Designing an antibody against a (2Fe-2S)-binding protein

The target is a (2Fe-2S)-binding protein from Myxococcota, possibly a single domain of it: MPTVTIVSLVPGDGPKTAECRLGDTLFDAGAKVSAGIDTACVGKGTCGLCRVKIVAGAEHLNPFTDEERKHLGNVYHITKVRLACRCKLTGDVTIAVVRKK

The starting antibody Fv, numbered sequentially along each chain: VH: EVQLQESGPSLVKPSQTLSLTCSVTGDSLTFDAWSWIRKFPGNKLEYMGYIQFDGDTHYHPSLKSRISITRDTSKNQYYLQLNSVTTEDTATYYCARLSLDYWGQGTSVTVSS VL: DIVLTQSPATLSVTPGDSVSLSCRASQSVDDDLHWYQQKSHESPRLLIKYAKKLESGIPSRFSGSGSGTDFTLSINSVETEDFGMYFCQQSRTSTLTFGGGTKLEIK

Modelled complex:
């Protein structure tokens, strides 16, 4: 069963972990532990708000999707930022949530 | 709509540090990645570096000994410092979102005695 | 660094002509090649992303083609507002680089 580790950018906060099923999205994983992944489109991939940085385990995710190219611009593979609702799990992944604050 | 605006001195003496500010509205520094680019006389563009949503930086290897990019997320501003400037650093300096879809107006900087 | 070589350095044309601008990469950049226009006293403007995808608000007379190492920006029937500098830029690596530019000028 894939485990998603969600690291915090807030000093002093510990990581959260979610136990997931194969084919669950990173958005589903975040919802299980109240990780605070933004959304306006409720997982449809049309809003570009569900941003996460892939810290480790990128090989356990589907390839970068057309919706991600549209919303994340021409540098997505450099920043390691993806849309959580477009990323489906095949193994363990570690992420950090991108927030506006 | 995302808007970026550069500010800083237009004249800097050799061996000093060039310091520029980029003020961003319409997006958060903690939601994307933010870069500095410069255009030399003769229309040559050079990417200088960026700061990511989490504060991680990347610098062009030719500049990494002299460059620093920092930010103040409470002001939604990010900064360029370029140390030990020479006349070869005379350029128009741009801030831009890393995907280079939104650019500031540019600020002309001359390095001269 | 990935070097992008643009040719020609200058194109002199009459409005209504159709033109093609070349960008060649020193190694494959797949489709991570983007095109910008910069008119005098303006900031660069994104025209084409991912070699072929027209940016929103850009006139359909602009188009892009190519992949890997050889890329072309085409302007069908140049208009007076199209004169200026054109740059290609690659985002395949974290050290982003630009081509040397092509100046499109009135004949």
């Amino acid at each position: 069963m894939p485990t998603v580790t969600i690291v915090s950018l807030v000093p002093g906060d510990g990581p959260k972990t979610a136990e997931c099923r194969l084919g669950d999205t990173l958005f589903d994983a975040g919802a299980k532990v109240s990780a605070g992944i933004d959304t306006a489109c409720v997982g449809k991939g049309t809003c570009g708000l569900c941003r996460v940085k892939i810290v480790a385990g990128a090989e356990h995710l589907n390839p970068f999707t057309d919706e991600e190219r549209k919303h994340l611009g021409n540098v997505y593979h450099i920043t390691k930022v993806r849309l959580a609702c477009r990323c489906k799990l095949t193994g363990d992944v570690t992420i950090a949530v991108v927030r506006k604050k | 709509e995302v808007q970026l605006q550069e500010s800083g001195p237009s004249l800097v003496k050799p061996s000093q540090t060039l310091s520029l500010t980029c003020s961003v509205t319409g997006d958060s520094l903690t939601f994307d990645a933010w870069s500095w680019i410069r255009k030399f006389p003769g229309n040559k563009l050079e990417y200088m570096g960026y700061i990511q949503f989490d504060g991680d930086t990347h610098y062009h290897p030719s500049l990494k000994s002299r460059i620093s990019i920092t930010r103040d997320t409470s002001k939604n501003q990010y900064y360029l410092q370029l140390n030990s400037v020479t006349t070869e650093d005379t350029a128009t300096y741009y801030c831009a979102r890393l995907s280079l879809d939104y650019w500031g107006q540019g600020t002309s900087v001359t390095v001269s005695s | 660094d990935i070097v992008l070589t643009q040719s020609p350095a200058t194109l002199s044309v009459t409005p209504g002509d159709s033109v093609s601008l070349s960008c060649r990469a020193s190694q494959s950049v797949d489709d991570d090649l983007h095109w910008y226009q910069q008119k005098s006293h303006e900031s660069p403007r994104l025209l084409i992303k991912y070699a072929k995808k027209l940016e929103s608000g850009i006139p359909s007379r602009f188009s892009g083609s190519g992949s890997g190492t050889d890329f072309t920006l085409s302007i069908n029937s140049v208009e007076t507002e199209d004169f200026g500098m054109y740059f290609c830029q690659q985002s395949r690596t974290s050290t982003l680089t630009f081509g040397g530019g092509t100046k499109l000028e009135i004949k």

None of these antibodies has been made or tested, so every structure and every effect on binding is a prediction.

What happens when heavy-chain S99Y and light-chain L96F go into the starting design, our first template? Predicted affinity falls sharply. Heavy-chain Ser99 hydrogen-bonds through its backbone to target Asn74, whereas tyrosine loses that bond and rests against target Val75. Light-chain Phe96 reaches target Ile78, which leucine only grazes, but light-chain His34 loses contact with target Asn74. The added rings may crowd this part of the interface, and neither is kept.

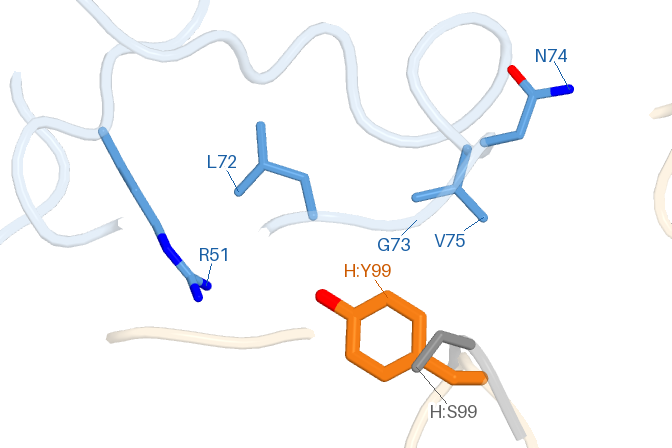
Heavy-chain S99Y, with the old side chain gray, the new one orange, and target residues including Asn74 and Val75 blue. Dashes in these pictures mark polar contacts in a single prediction; the text goes by what most predictions agree on, which may be fewer bonds.

How does heavy-chain F31N fare with light-chain S91G? This variant ranks lower than the template. The ring of heavy-chain Phe31 lies among target Leu49, Arg51, Val98, Arg99 and Lys100, and asparagine retains only the backbone hydrogen bond to Arg51. Light-chain Gly91 gives up serine's hydrogen bonds to target Asn74 and His77, along with its contact with Val75. New contacts form around target Ile78, but apparently do not compensate.

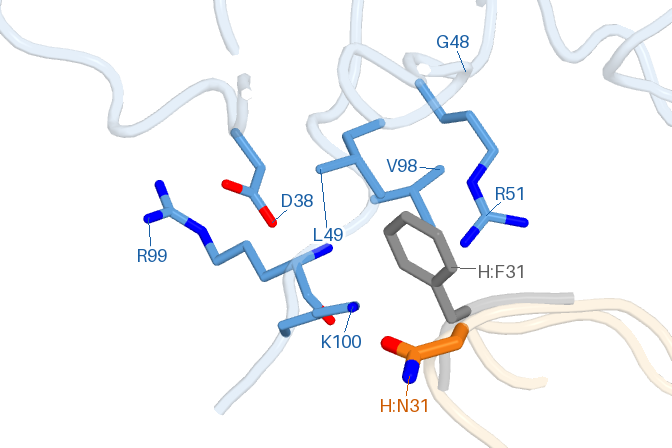
Heavy-chain F31N beside target Leu49, Arg51 and Val98 to Lys100.

What about tyrosine in both chains, through heavy-chain F53Y and light-chain D32Y? Predicted affinity is lower. Heavy-chain Tyr53 still meets target Leu9, Lys53 and Val81 but loses Val98, perhaps because a hydroxyl sits poorly on this largely nonpolar patch. Light-chain Tyr32 touches target His77, as aspartate does. Elsewhere, heavy-chain Ser28 and Thr30 lose hydrogen bonds to the target backbone at Lys100 and Arg99, respectively.

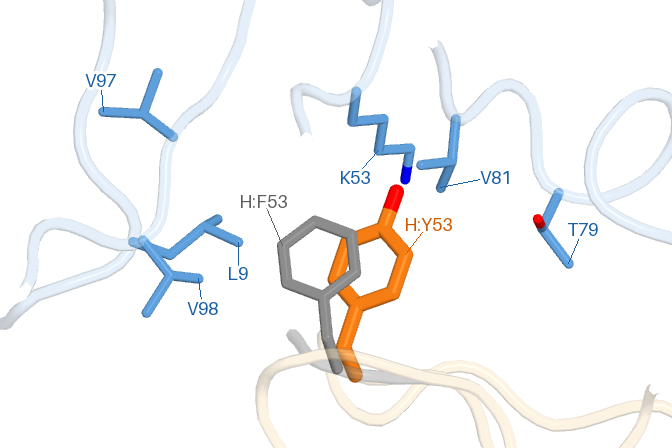
Heavy-chain F53Y with target Leu9, Lys53, Val81 and Val98.

What do light-chain S94T and L96Y do together? The variant ranks far lower. In the template, light-chain Ser94 and Leu96 only brush target Ile78, with Leu96 also near target Val75. The variant cannot be placed reliably on the target, so there are no new contacts to explain the result.

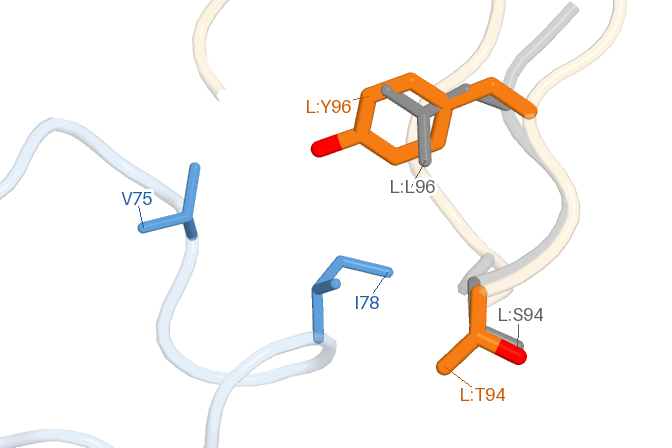
Light-chain S94T and L96Y near target Val75 and Ile78.

How does the template respond to heavy-chain S28R and D54S? Its predicted affinity falls steeply. Heavy-chain Ser28 hydrogen-bonds to the backbone of target Lys100, while heavy-chain Asp54 touches target Leu9 and forms a salt bridge with Lys53. No dependable complex emerges for the variant. Adding a positive charge and removing a negative one, both near target lysines, is a plausible cause.

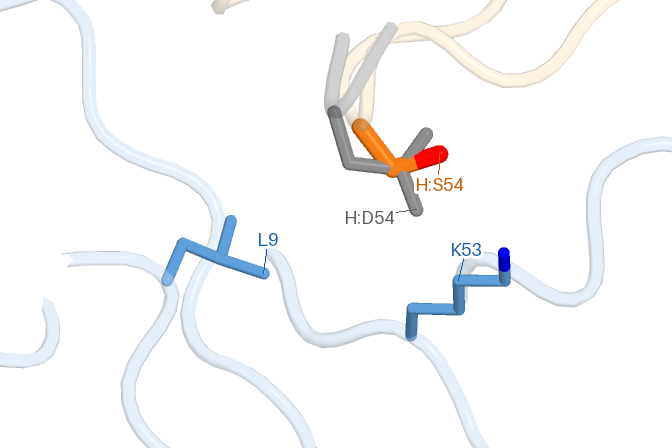
Heavy-chain D54S, overlaid on the template's pose, near target Leu9 and Lys53.

What follows from heavy-chain F53L with light-chain L96M? Predicted affinity is much lower. The swaps remove the heavy-chain ring that spans target Leu9, Lys53, Val81 and Val98, and put a more flexible light-chain residue near target Val75 and Ile78. The modelled pose is too uncertain to interpret, but keeping both positions hydrophobic is evidently not enough.

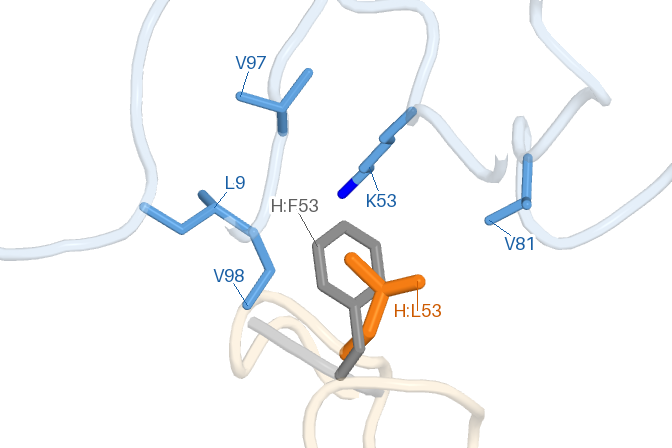
Heavy-chain F53L among target Leu9, Lys53, Val81 and Val98.

Where do light-chain D31S and L96A leave the design? It ranks far lower. Light-chain Asp31 forms a salt bridge with target Arg69, which neutral serine cannot replace, and neither new residue keeps a steady contact with the target. Light-chain Tyr36 also loses its hydrogen bond to target Asn74. The missing charge may matter, although its effect cannot be separated from that of shortening light-chain Leu96.

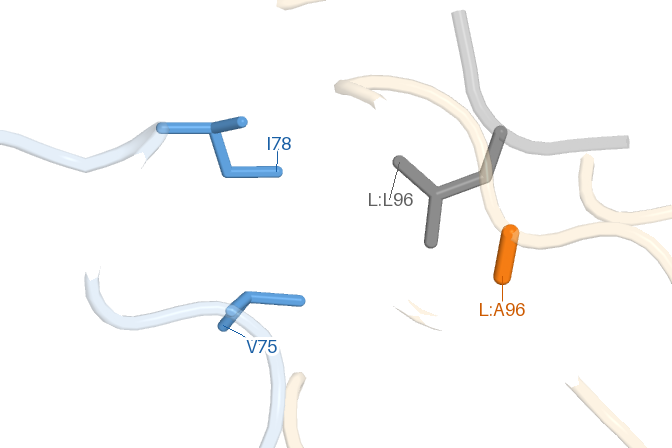
Light-chain L96A next to target Val75 and Ile78.

What if heavy-chain F53L is paired with light-chain D32M? Predicted affinity falls. Heavy-chain Leu53 holds on to target Val81 and Val98 but misses Leu9 and Lys53, suggesting that it covers this patch less well than a flat ring. Light-chain Met32 preserves the contact with target His77. Heavy-chain Ser28 and Thr30 lose their respective bonds to target Lys100 and Arg99. The starting design remains the template.

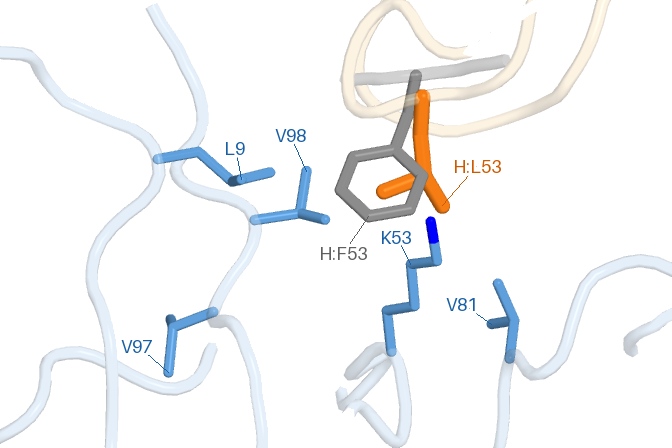
Heavy-chain F53L shown against target Leu9, Lys53, Val81 and Val98.

What comes of heavy-chain F31W with light-chain H34T? Predicted affinity rises. Heavy-chain Trp31 nestles among the same target residues as phenylalanine, Leu49, Arg51 and Val98 to Lys100, and keeps the backbone bond to Arg51. Its broader ring may cover more of their nonpolar surface, including the carbon stems of arginine and lysine. Light-chain Thr34 hydrogen-bonds to target Asn74, which histidine simply touches, while heavy-chain Ser99 and light-chain Tyr36 lose their bonds to that residue. Neither swap can be credited alone, and both enter the template.

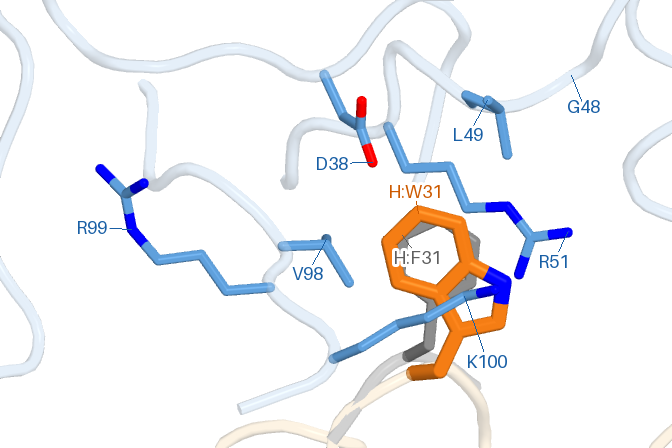
Heavy-chain F31W amid target Leu49, Arg51 and Val98 to Lys100.

How do light-chain D32Y and S91R affect this template? The variant ranks higher. Light-chain Asp32 now makes only glancing contact, whereas tyrosine hydrogen-bonds to target Tyr76 and lies against His77. Light-chain Arg91, like serine, bonds to target Asn74 and His77, but also stretches along Asn74 and Val75. The longer reach seems to outweigh losses elsewhere, including bonds from light-chain Thr34 and Tyr50 to target Asn74. D32Y also appears in an earlier, lower-ranking variant, so the accompanying swaps probably matter. Both new residues join the template.

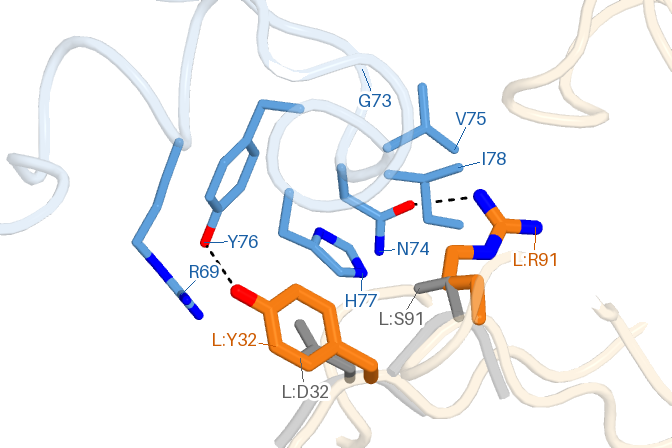
Light-chain D32Y and S91R with target Arg69 and Gly73 to Ile78.

What is the effect of heavy-chain Q52D with light-chain Y32D? Predicted affinity falls a long way. Heavy-chain Gln52 touches target Thr79 and hydrogen-bonds to its backbone, while the shorter aspartate, which lacks glutamine's donor group, hardly reaches it. Light-chain Asp32 bonds to target His77 but gives up tyrosine's bond to Tyr76. Either loss could contribute.

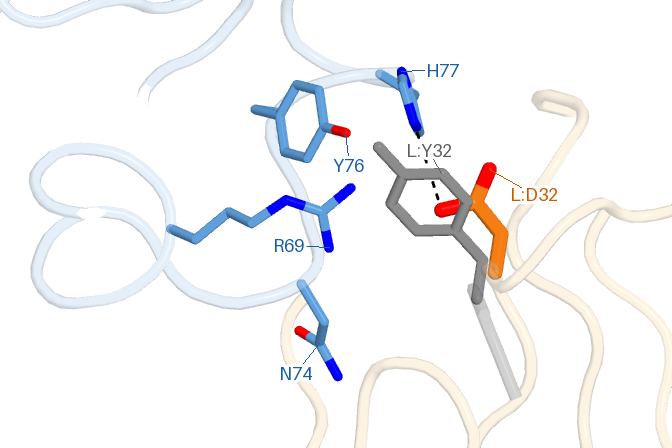
Light-chain Y32D beside target Arg69, Asn74, Tyr76 and His77.

What happens if heavy-chain W31F and light-chain Y32D restore two starting residues? The variant ranks far lower than the template. Here heavy-chain Phe31 contacts only target Arg51, losing the rest of tryptophan's patch, and light-chain Asp32 merely skims target Asn74 and His77. Phenylalanine covers that whole patch in the starting design, so its fit appears to depend on the rest of the interface.

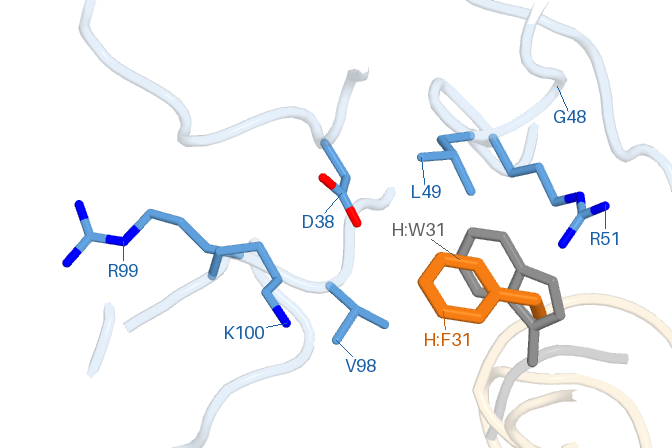
Heavy-chain W31F near target Leu49, Arg51 and Val98 to Lys100.

And if light-chain Y32D comes with heavy-chain W31N? Predicted affinity is again much lower. Small polar residues replace the rings that meet target Tyr76 and His77 at one site and the patch around target Leu49 and Val98 at another. Lost packing is a reasonable guess, but there is no trustworthy pose to confirm it.

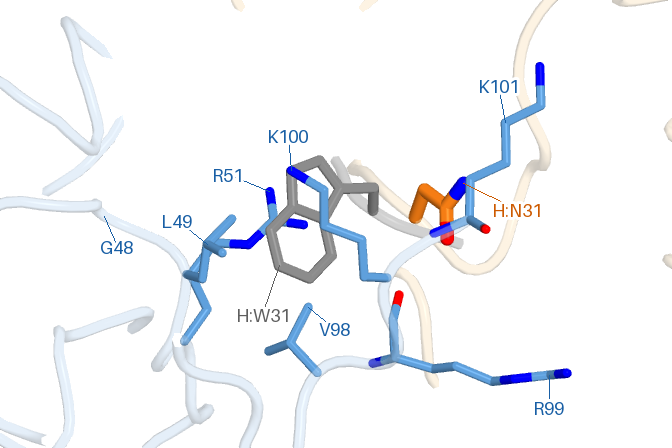
Heavy-chain W31N with target Leu49, Arg51 and Val98 to Lys101.

How do heavy-chain Y50M and light-chain Y50E compare with the template's tyrosines? They rank much lower. Heavy-chain Met50 maintains the contact with target Ile78. Light-chain Tyr50 lies against target Arg69, Asn74 and Tyr76, whereas glutamate scarcely touches the first two and forms no salt bridge with the arginine. This suggests that an opposite charge is a poor substitute for the ring's surface, though the heavy-chain swap may also cost something.

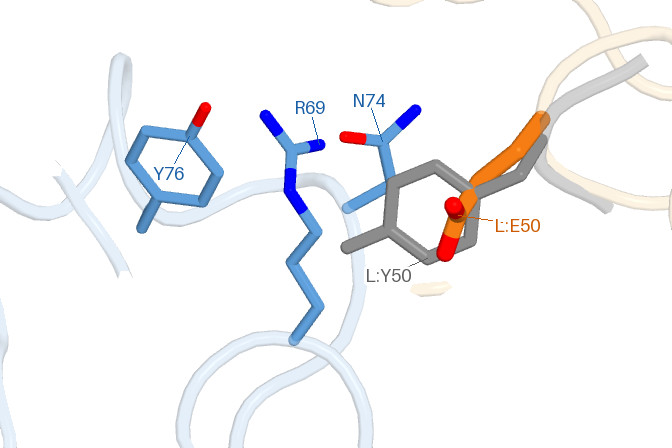
Light-chain Y50E alongside target Arg69, Asn74 and Tyr76.

What does heavy-chain D56P do alongside light-chain Y32N? Predicted affinity falls sharply. Proline removes the salt bridge from heavy-chain Asp56 to target Lys53 and may also constrain the loop. Light-chain Asn32 hydrogen-bonds to target His77, but lacks tyrosine's packing there and its bond to target Tyr76. The backbone bond from light-chain Arg91 to target His77 disappears too.

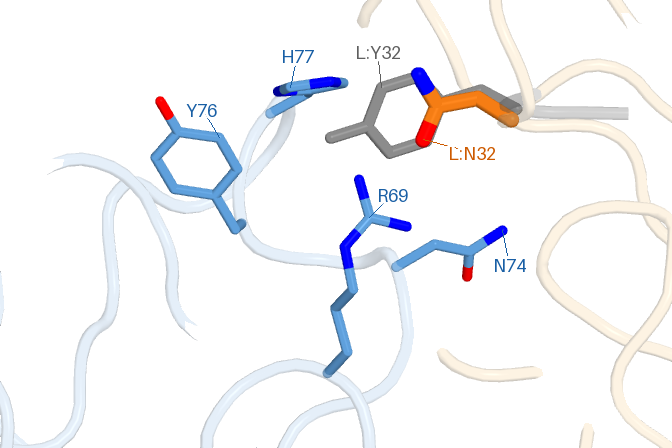
Light-chain Y32N near target Arg69, Asn74, Tyr76 and His77.

Where does a variant with heavy-chain Y50F and D54G stand? It ranks far lower. Heavy-chain Phe50 still meets target Ile78 without the hydroxyl. Heavy-chain Gly54 loses aspartate's salt bridge to target Lys53 and most of its contact with Leu9, and nearby heavy-chain Gln52 lets go of target Thr79. Glycine may loosen the loop as well as remove a useful charge.

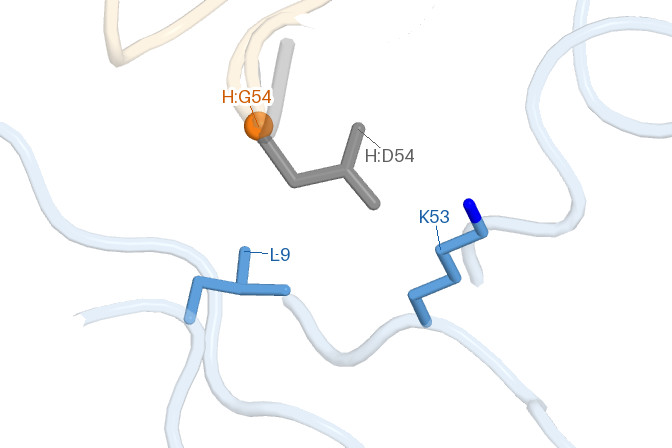
Heavy-chain D54G beside target Leu9 and Lys53.

What results from heavy-chain D32N and L98D? Predicted affinity is far lower. In the template, heavy-chain Asp32 only grazes target Arg51, while heavy-chain Leu98 sits against target Val75. Placing a charge beside that valine could be costly, but the variant has no reliable pose in which to check this. Neither swap is kept.

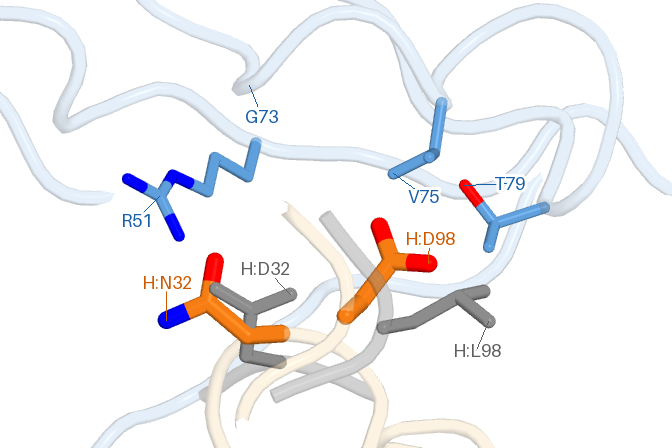
Heavy-chain D32N and L98D, overlaid on the template's pose, with target Arg51, Gly73, Val75 and Thr79.

The best design overall carries heavy-chain F31W and light-chain D32Y, H34T and S91R. It ranks far higher than the start, and its interface is predicted with confidence.

Its sequence is: VH: EVQLQESGPSLVKPSQTLSLTCSVTGDSLTWDAWSWIRKFPGNKLEYMGYIQFDGDTHYHPSLKSRISITRDTSKNQYYLQLNSVTTEDTATYYCARLSLDYWGQGTSVTVSS VL: DIVLTQSPATLSVTPGDSVSLSCRASQSVDDYLTWYQQKSHESPRLLIKYAKKLESGIPSRFSGSGSGTDFTLSINSVETEDFGMYFCQQRRTSTLTFGGGTKLEIK

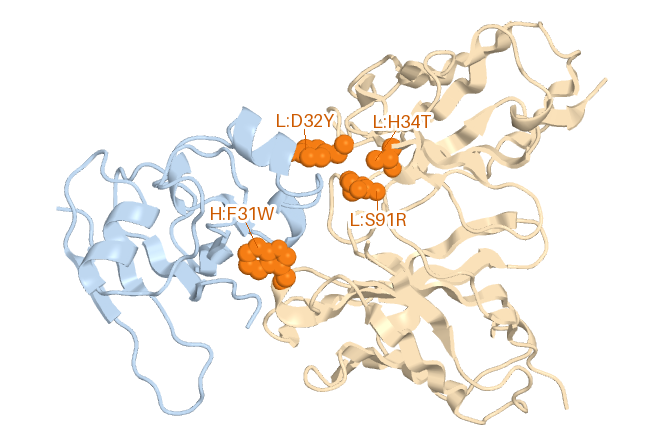
The final complex, with the target pale blue, the antibody pale orange and the side chains that differ from the start as orange spheres.

Against this target, the predictions favor broad aromatic contacts supported by well-placed polar groups. On the heavy chain, that means tryptophan at 31 against target Leu49, Arg51 and Val98 to Lys100, and phenylalanine at 53 against target Leu9, Lys53 and Val98. On the light chain, it means tyrosines at 32 and 50 and a long, hydrogen-bonding arginine at 91, together covering target Asn74 to His77. Light-chain Thr34 accompanies these residues, though it has no direct contact in the final model.

The favored designs also keep acidic heavy-chain Asp54 and Asp56 opposite target Lys53, and light-chain Asp31 opposite target Arg69. Heavy-chain Ser28, Thr30 and Gln52 supply hydrogen bonds to the target backbone, while heavy-chain Leu98 and Tyr50 give target Val75 and Ile78 nonpolar surfaces to rest on.

The predictions argue against shrinking the contacting rings, removing those salt bridges, shortening heavy-chain Gln52 or putting an acid at heavy-chain 98. Every variant that replaces light-chain Leu96 also ranks far lower, despite that residue's slight contact with the target. Because the swaps come in pairs, each of these single-position preferences remains an inference.